Substitutions in an antibody Fv modeled against an Agarivorans UPF0033 protein

The target was the UPF0033 domain-containing protein from Agarivorans: MLCLDLQKHNCPYPLLESKLWLKQAKVGDQIQLLLGDSGSRSDIPKYFRRLGHGVSIEQGARGFCVTITVHPLKD

The starting Fv had the sequences: VH: QVQLVQSGAEVKKPGASVKVSCKAFGYTSTNAYIHWVRQAPGQGLEWVGWILFDDGEARYAQKFQGRVTMTRDTSISTAYMELSRLRSDDTAVYYCAREEFPPYGVMDSWGQGTMVTVSS VL: DIQMTQSPSSVSASVGDRVTIACQASQYVDNYLNWYQQRPGKAPQLLIYAASNLYSGVPSRFSGSGSGTDFTLTINSLQPEDFATYYCQQDLGNSITFGGGTKLEIK

A model of the two together, with the target as the first chain:
Amino acid sequence: MLCLDLQKHNCPYPLLESKLWLKQAKVGDQIQLLLGDSGSRSDIPKYFRRLGHGVSIEQGARGFCVTITVHPLKD
Amino acid sequence: QVQLVQSGAEVKKPGASVKVSCKAFGYTSTNAYIHWVRQAPGQGLEWVGWILFDDGEARYAQKFQGRVTMTRDTSISTAYMELSRLRSDDTAVYYCAREEFPPYGVMDSWGQGTMVTVSS
Amino acid sequence: DIQMTQSPSSVSASVGDRVTIACQASQYVDNYLNWYQQRPGKAPQLLIYAASNLYSGVPSRFSGSGSGTDFTLTINSLQPEDFATYYCQQDLGNSITFGGGTKLEIK
């Protein structure tokens, strides 16, 4: 599972990186994103959830971590 | 500053369809959702759906599935909402609202509203 | 769908008062909660986003708090122009939903 530490980056960079990853991802693939800025923490989970992908958020010792799981496109 | 201008008021009979337009002026990005939100007279706000301006993907509230279609034309920065098989309880002001992202996708630009009256 | 319950449905208060409006979500929405003001005959305007962030140009007498399911909009030192209806709106679920609104009447 790919893990990207984006805590030092601000919008729009973390969203753009996650979109680039999605273009090459396959159903069942996962990525973890460590996010710093509040804009990214708000926009990234929302974007992928609206697309129908799995999104989990965990706040722990490493900070704000978003895990995205690619789901099949909805009909 | 983005401005949204909607098409004019419509009076329709039950069973007809209506198509409302929402044109954006000013700096506009295709990384934006156009939401449609309606308000029946004296009532609260009810979300109808959104369309992503970039690729035209749309999602509708379950209540409107099968009766609403949202489209857009990027060349003229315009979004459309078409509601079919109208009934009297569809009488409402229909607003478009723009959510640009990033940062913070929020509905911070609203059109003036379009009154749609459905009467026998 | 996530239901949003606002209370009270209406409130009457005097200029200078502090007013608190509550919003409760039927499911966890984290901080994906926005507040809008709607003056009679006008489109809604964004006041607060992400539960507590004041939108640009909004007077500092407005503030938002809460997370998860329970949220509050507070107006300190109520002004005559604050006569309006206020809506909360969640943005976590598959569908966007609004609260039923709180009509603020100024004595």

All structures and effects on binding were computed, and none was tested by experiment. Residues are numbered sequentially along each chain, with H: and L: marking the heavy and light chains and no prefix marking the target.

The first mutant, L:D30N, replaced a CDR-L1 aspartate that only grazed target I57. It was predicted to be deleterious and was not kept. The mutant could not be placed with confidence, and so faint an original contact did not explain the result.

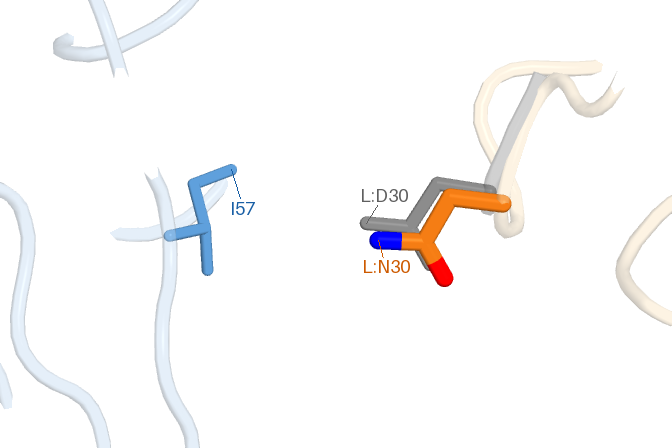
L:D30N overlaid on the parent pose near I57, with the old side chain in gray, the new one in orange and the target in blue. In every panel, a dashed line is a polar contact in that particular model; the description keeps to bonds found in a majority of the models.

L:L92N altered a CDR-L3 leucine that rested against target R49. The mutant was inferior by the score, and the parent stood. No reliable pose emerged; a short polar amide may have been a poor partner for the aliphatic stretch of the arginine.

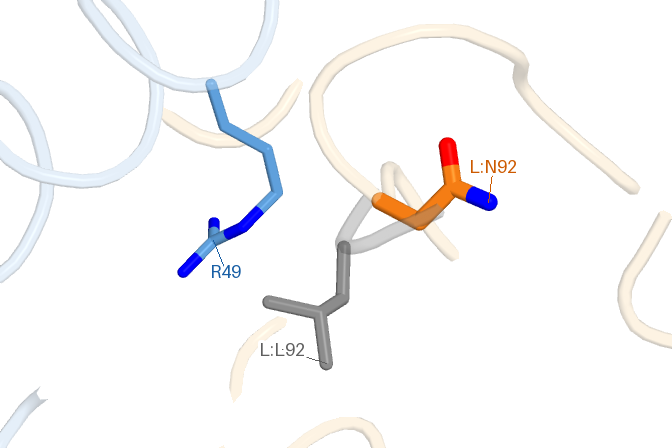
L:L92N overlaid on the parent pose beside target R49.

L:N94V changed a nearby asparagine that had no consistent target contact. The substitution was computed to be favorable, and the mutant became the parent. The valine lightly touched R49 and R50, while L:Y32 gained packing against K46. A small nonpolar side chain probably helped the light chain settle against this target helix.

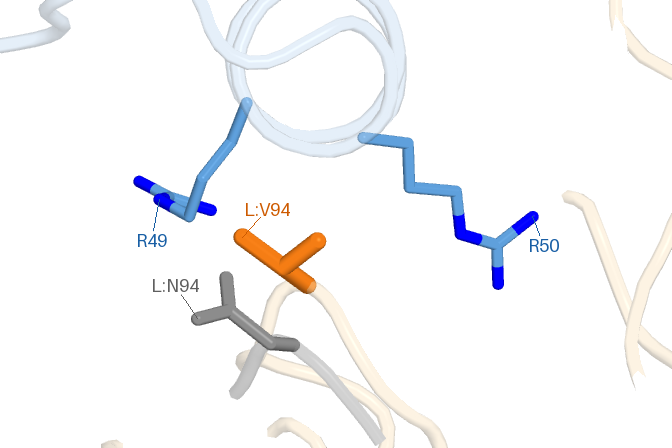
L:N94V with target R49 and R50.

L:Y32D replaced the CDR-L1 tyrosine, which lay against K46 and hydrogen-bonded to the backbone of S42. It was strongly disfavored by the calculation and was discarded. No trustworthy complex was obtained. Although its charge might have suited the lysine, aspartate presumably lacked the reach to preserve the hydrogen bond.

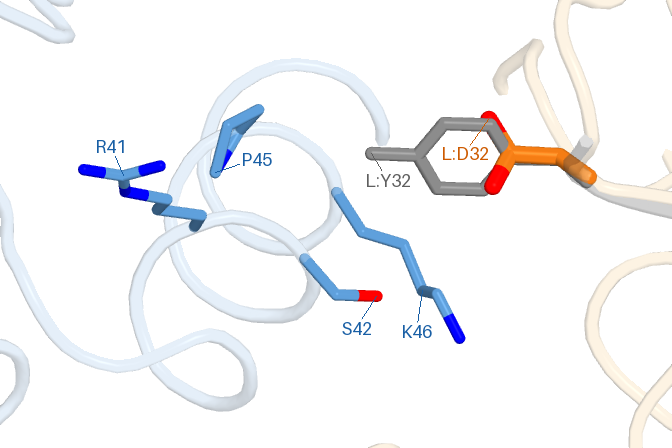
L:Y32D overlaid on the parent pose near target R41, S42, P45 and K46.

In CDR-H1, H:Y33Q replaced a tyrosine packed against R50. This mutant was a far poorer predicted binder than the parent, which was retained. Its placement was uncertain, possibly because a flexible glutamine could not offer the arginine the broad, flat surface of a ring.

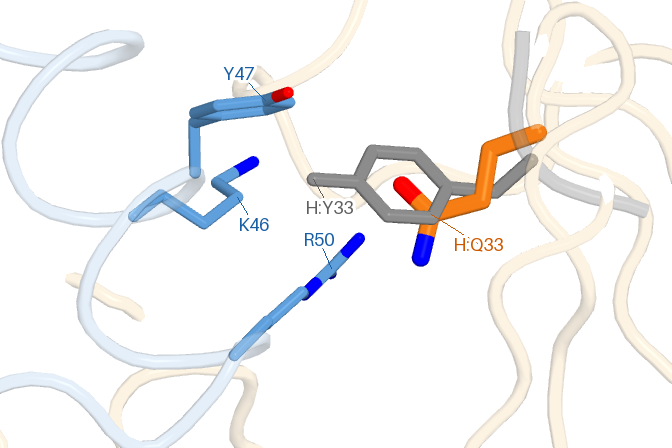
H:Y33Q overlaid on the parent pose near target K46, Y47 and R50.

L:Y32F removed only the hydroxyl from the tyrosine that contacted K46 and the S42 backbone. It was predicted to be highly deleterious and was rejected. The pose was unreliable even with the ring preserved. Together with L:Y32D, this suggested that the hydrogen bond mattered in this parent and that aromatic packing alone was insufficient.

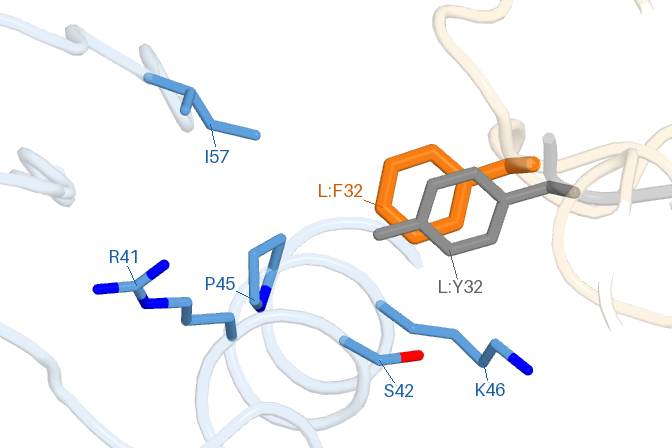
L:Y32F with target R41, S42, P45, K46 and I57.

H:P102L exchanged a CDR-H3 proline that sat against C11, P12 and L15. The substitution was predicted to be neutral and was not adopted. Leucine made only glancing contact with C11 and D43, and H:Y104 lost its packing on G39. A less constrained backbone may have offset the lost contacts.

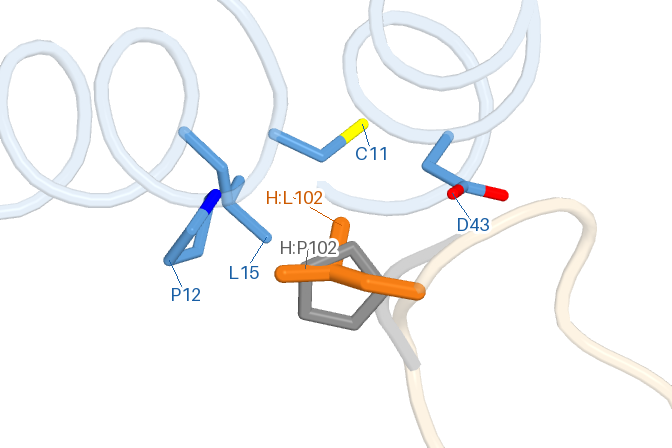
H:P102L with target C11, P12, L15 and D43.

In CDR-H2, H:D54F replaced an aspartate that formed a salt bridge with K19. The mutant was superior by the score and became the parent. The pose shifted, and the phenylalanine packed against L15, L16 and K19. H:D55 and H:E57 now paired with K19, and H:N31 reached P12. In exchange, H:R59 lost a hydrogen bond to the L51 backbone, H:F101 left Y47, and H:P102 left P12. The gain plausibly came from covering a hydrophobic patch while neighboring carboxylates took over the lysine.

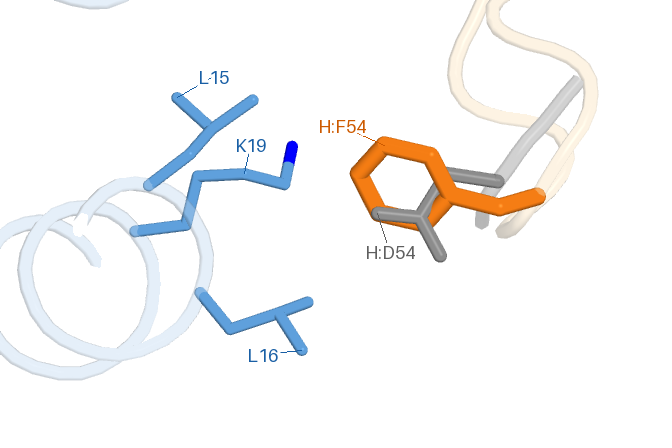
H:D54F with target L15, L16 and K19, the previous binder overlaid on the new pose.

H:H35A truncated a CDR-H1 histidine that made marginal contact with R50. It was computed to be very unfavorable and was set aside. No dependable pose was found. The slight contact did not account for so large an effect, and the histidine may instead have supported the surrounding loops.

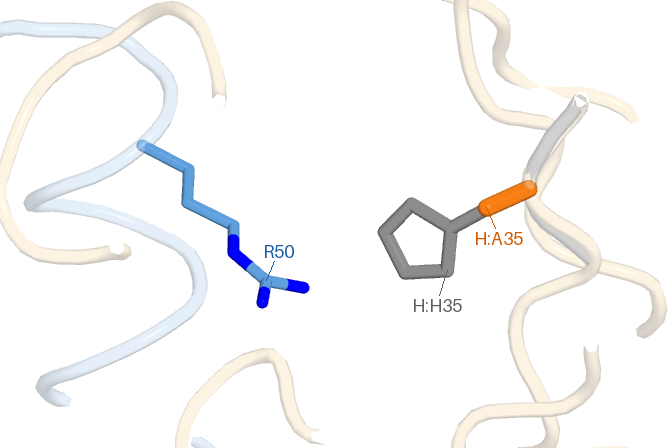
H:H35A overlaid on the parent pose beside target R50.

H:Y33N returned to the CDR-H1 tyrosine, which now only brushed Y47 and R50. The mutant was far inferior by the score and was dropped. Like the glutamine variant, it lacked a well-defined binding mode. The two amides together suggested a need for the ring, perhaps to shape the binding surface as much as to touch the target.

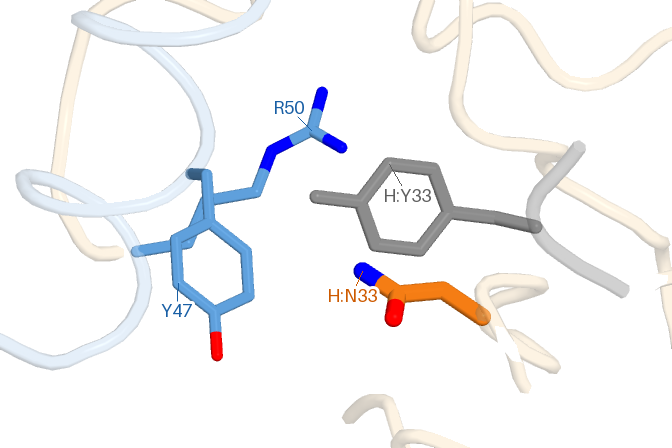
H:Y33N with target Y47 and R50.

H:R59Y replaced a CDR-H2 arginine that leaned on target L51. The calculation strongly disfavored it, leaving the parent unchanged. The complex could not be modeled confidently. Tyrosine can also pack against leucine, so the arginine's charge or flexibility may have been the relevant property.

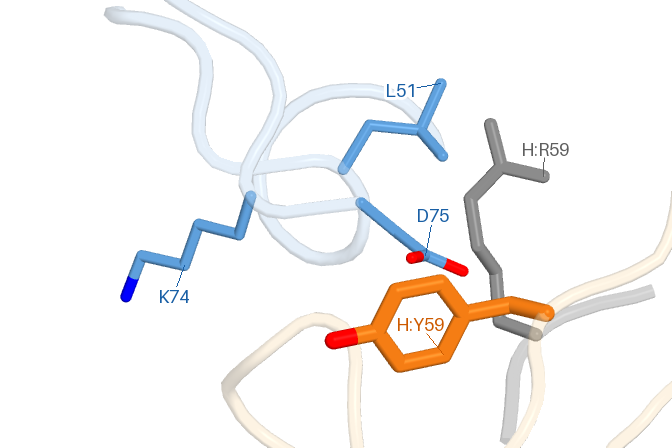
H:R59Y with target L51, K74 and D75.

L:D91P altered a CDR-L3 aspartate that formed a salt bridge with R50 and used its backbone to hydrogen-bond to R49. It was predicted to be severely deleterious and was not retained. No convincing pose resulted. Proline removed the negative charge and probably also distorted the backbone, putting both interactions at risk.

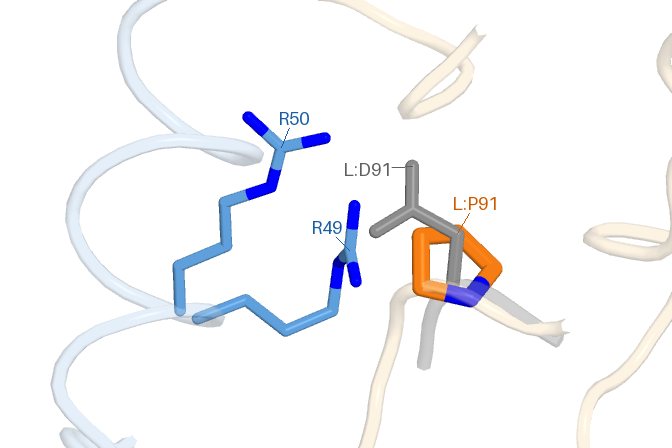
L:D91P overlaid on the parent pose near target R49 and R50.

H:R59F put phenylalanine in place of the arginine that contacted L51. The mutant was a much poorer predicted binder and was discarded. Its position on the target was unresolved. The similar result with tyrosine argued against the hydroxyl as the cause and pointed to the rigid ring or the lost charge.

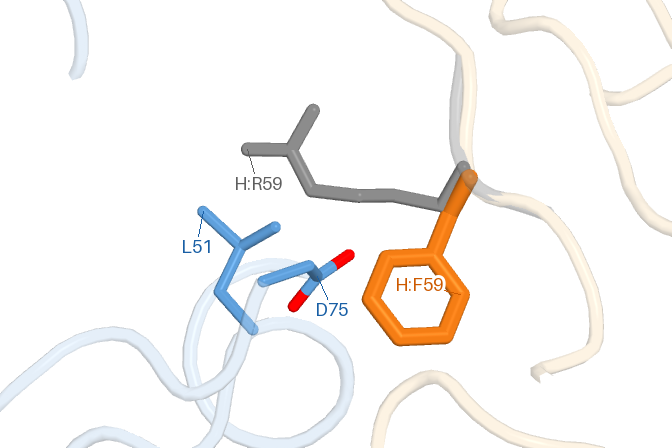
H:R59F overlaid on the parent pose near target L51 and D75.

H:E57L replaced a CDR-H2 glutamate that paired with K19 and both hydrogen-bonded to and packed against Y47. It was computed to be unfavorable, and the parent was kept. In a shifted pose, leucine lay against D75. H:P102 regained P12, H:Y104 packed on S42 and the H:G105 backbone bonded to D43, but H:N31 lost P12 and H:F54 lost L15 and L16. The glutamate's polar contacts had probably helped hold CDR-H2 over the hydrophobic patch.

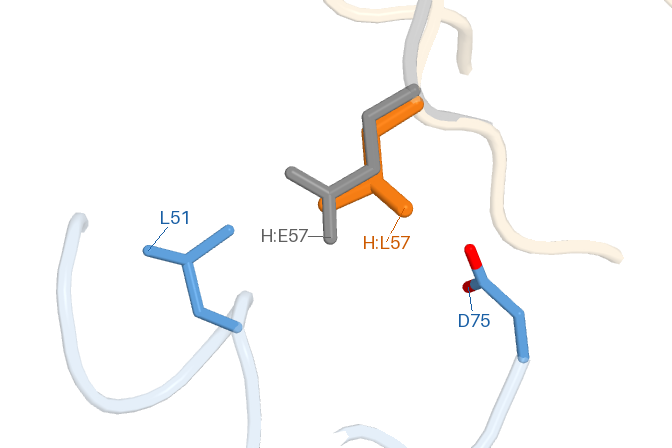
H:E57L with target L51 and D75, the previous binder overlaid on the new pose.

H:D55W exchanged the other salt-bridge partner of K19 for tryptophan. This mutant was inferior by the score and was not carried forward. The indole packed against L16 and K19, while H:F54 lost L15 and L16 and H:N31 lost P12. A second large aromatic residue appeared to compete with the first for the same surface, at the added cost of an ion pair.

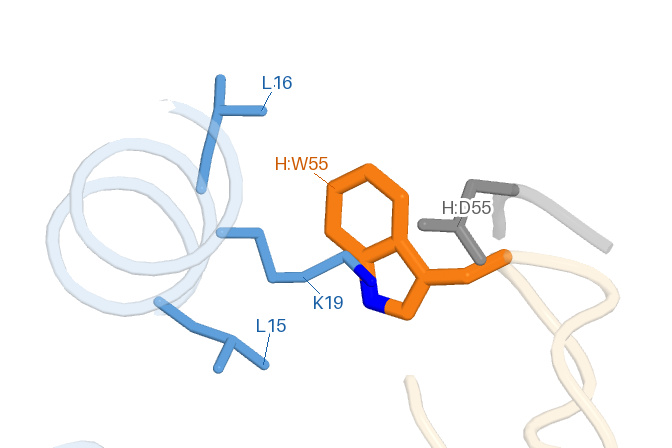
H:D55W with target L15, L16 and K19.

H:P102G removed the ring of the CDR-H3 proline, which in this parent rested on C11. It was predicted to be highly beneficial, and the mutant became the parent. The glycine backbone formed hydrogen bonds with S42 and D43. Leucine had also freed the backbone amide, without benefit in an earlier parent, so glycine's small size and conformational range probably allowed the close approach to the helix.

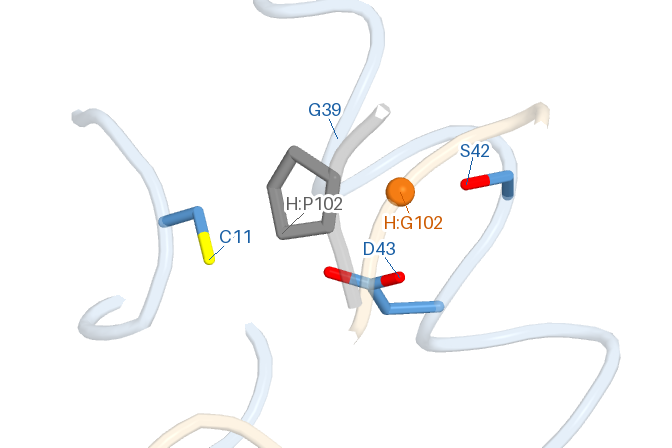
H:P102G with target C11, G39, S42 and D43.

H:L52P changed a CDR-H2 leucine that packed against Y47. It was computed to be strongly unfavorable and was rejected. The model gave no secure pose. Proline likely sacrificed that packing and disturbed the loop that presented H:F54, H:D55 and H:E57.

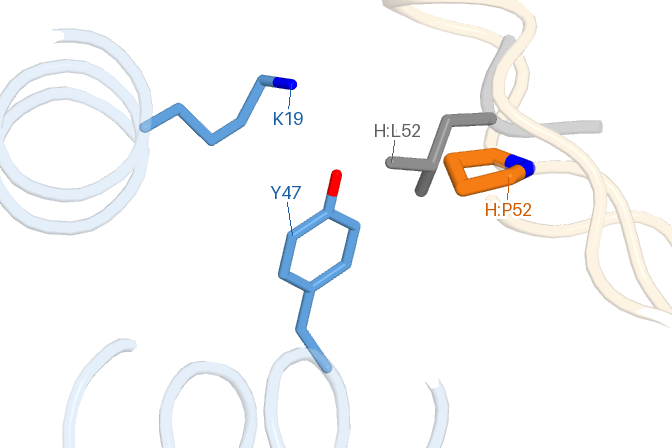
H:L52P with target K19 and Y47.

H:F101V shortened a CDR-H3 side chain that lay against L15 and D43. The mutant was a far poorer predicted binder, and the parent remained. It could not be positioned reliably, perhaps because the small, branched valine was unable to span the two target residues.

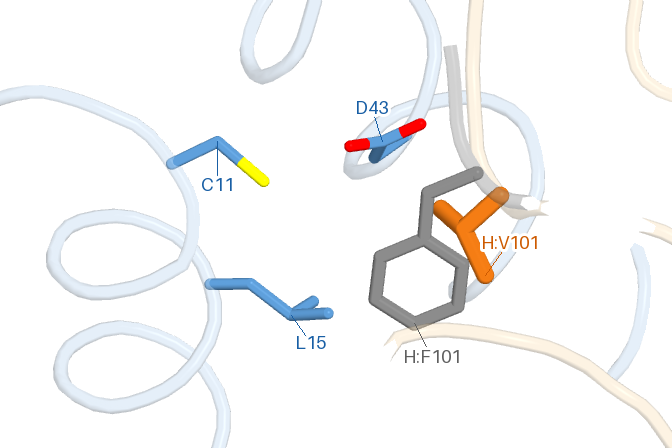
H:F101V overlaid on the parent pose near target C11, L15 and D43.

The best design overall, H:D54F/H:P102G/L:N94V, was a far better predicted binder than the starting Fv and had a confidently modeled interface. Its sequences were: VH: QVQLVQSGAEVKKPGASVKVSCKAFGYTSTNAYIHWVRQAPGQGLEWVGWILFFDGEARYAQKFQGRVTMTRDTSISTAYMELSRLRSDDTAVYYCAREEFGPYGVMDSWGQGTMVTVSS VL: DIQMTQSPSSVSASVGDRVTIACQASQYVDNYLNWYQQRPGKAPQLLIYAASNLYSGVPSRFSGSGSGTDFTLTINSLQPEDFATYYCQQDLGVSITFGGGTKLEIK

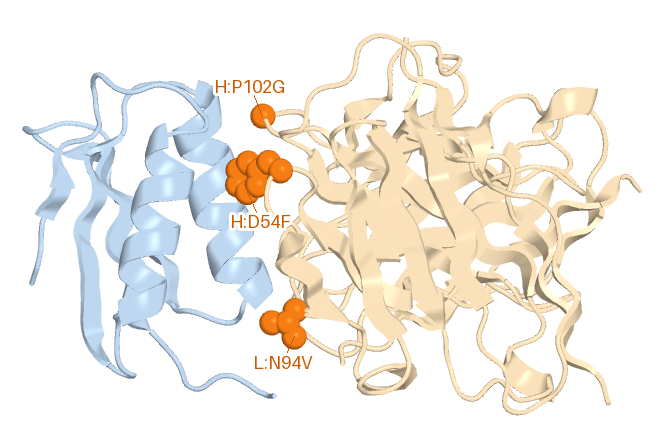
The final complex, with the target in pale blue, the binder in pale orange and the side chains that differ from the start as orange spheres.

Taken together, the predictions favored a binder that met the basic helical face of this target with both carboxylates and packing. H:E99 paired with K46 and R50, and L:D91 with R50, while H:Y33, H:W50 and the small nonpolar L:V94 packed around R50. R49 lay against L:Y32 and bonded to the backbones of L:D91 and L:L92. Around target L15, the calculation preferred phenylalanine at H:54 and H:101, with acidic H:D55 and H:E57 engaging the adjacent K19. It also preferred leucine at H:52 against Y47, arginine at H:59 against L51, and glycine at H:102, where the backbone itself reached S42 and D43.

The predictions disfavored the tested replacements of the tyrosines at H:33 and L:32, truncation of H:H35 or H:F101, aromatic rings at H:59, proline at H:52 or L:91, and asparagine at L:30 or L:92. Trading a carboxylate for a hydrophobic side chain was favored at H:54, where neighbors took over the salt bridge, but not at H:55 or H:57, where the change cost H:F54 its contacts with L15 and L16.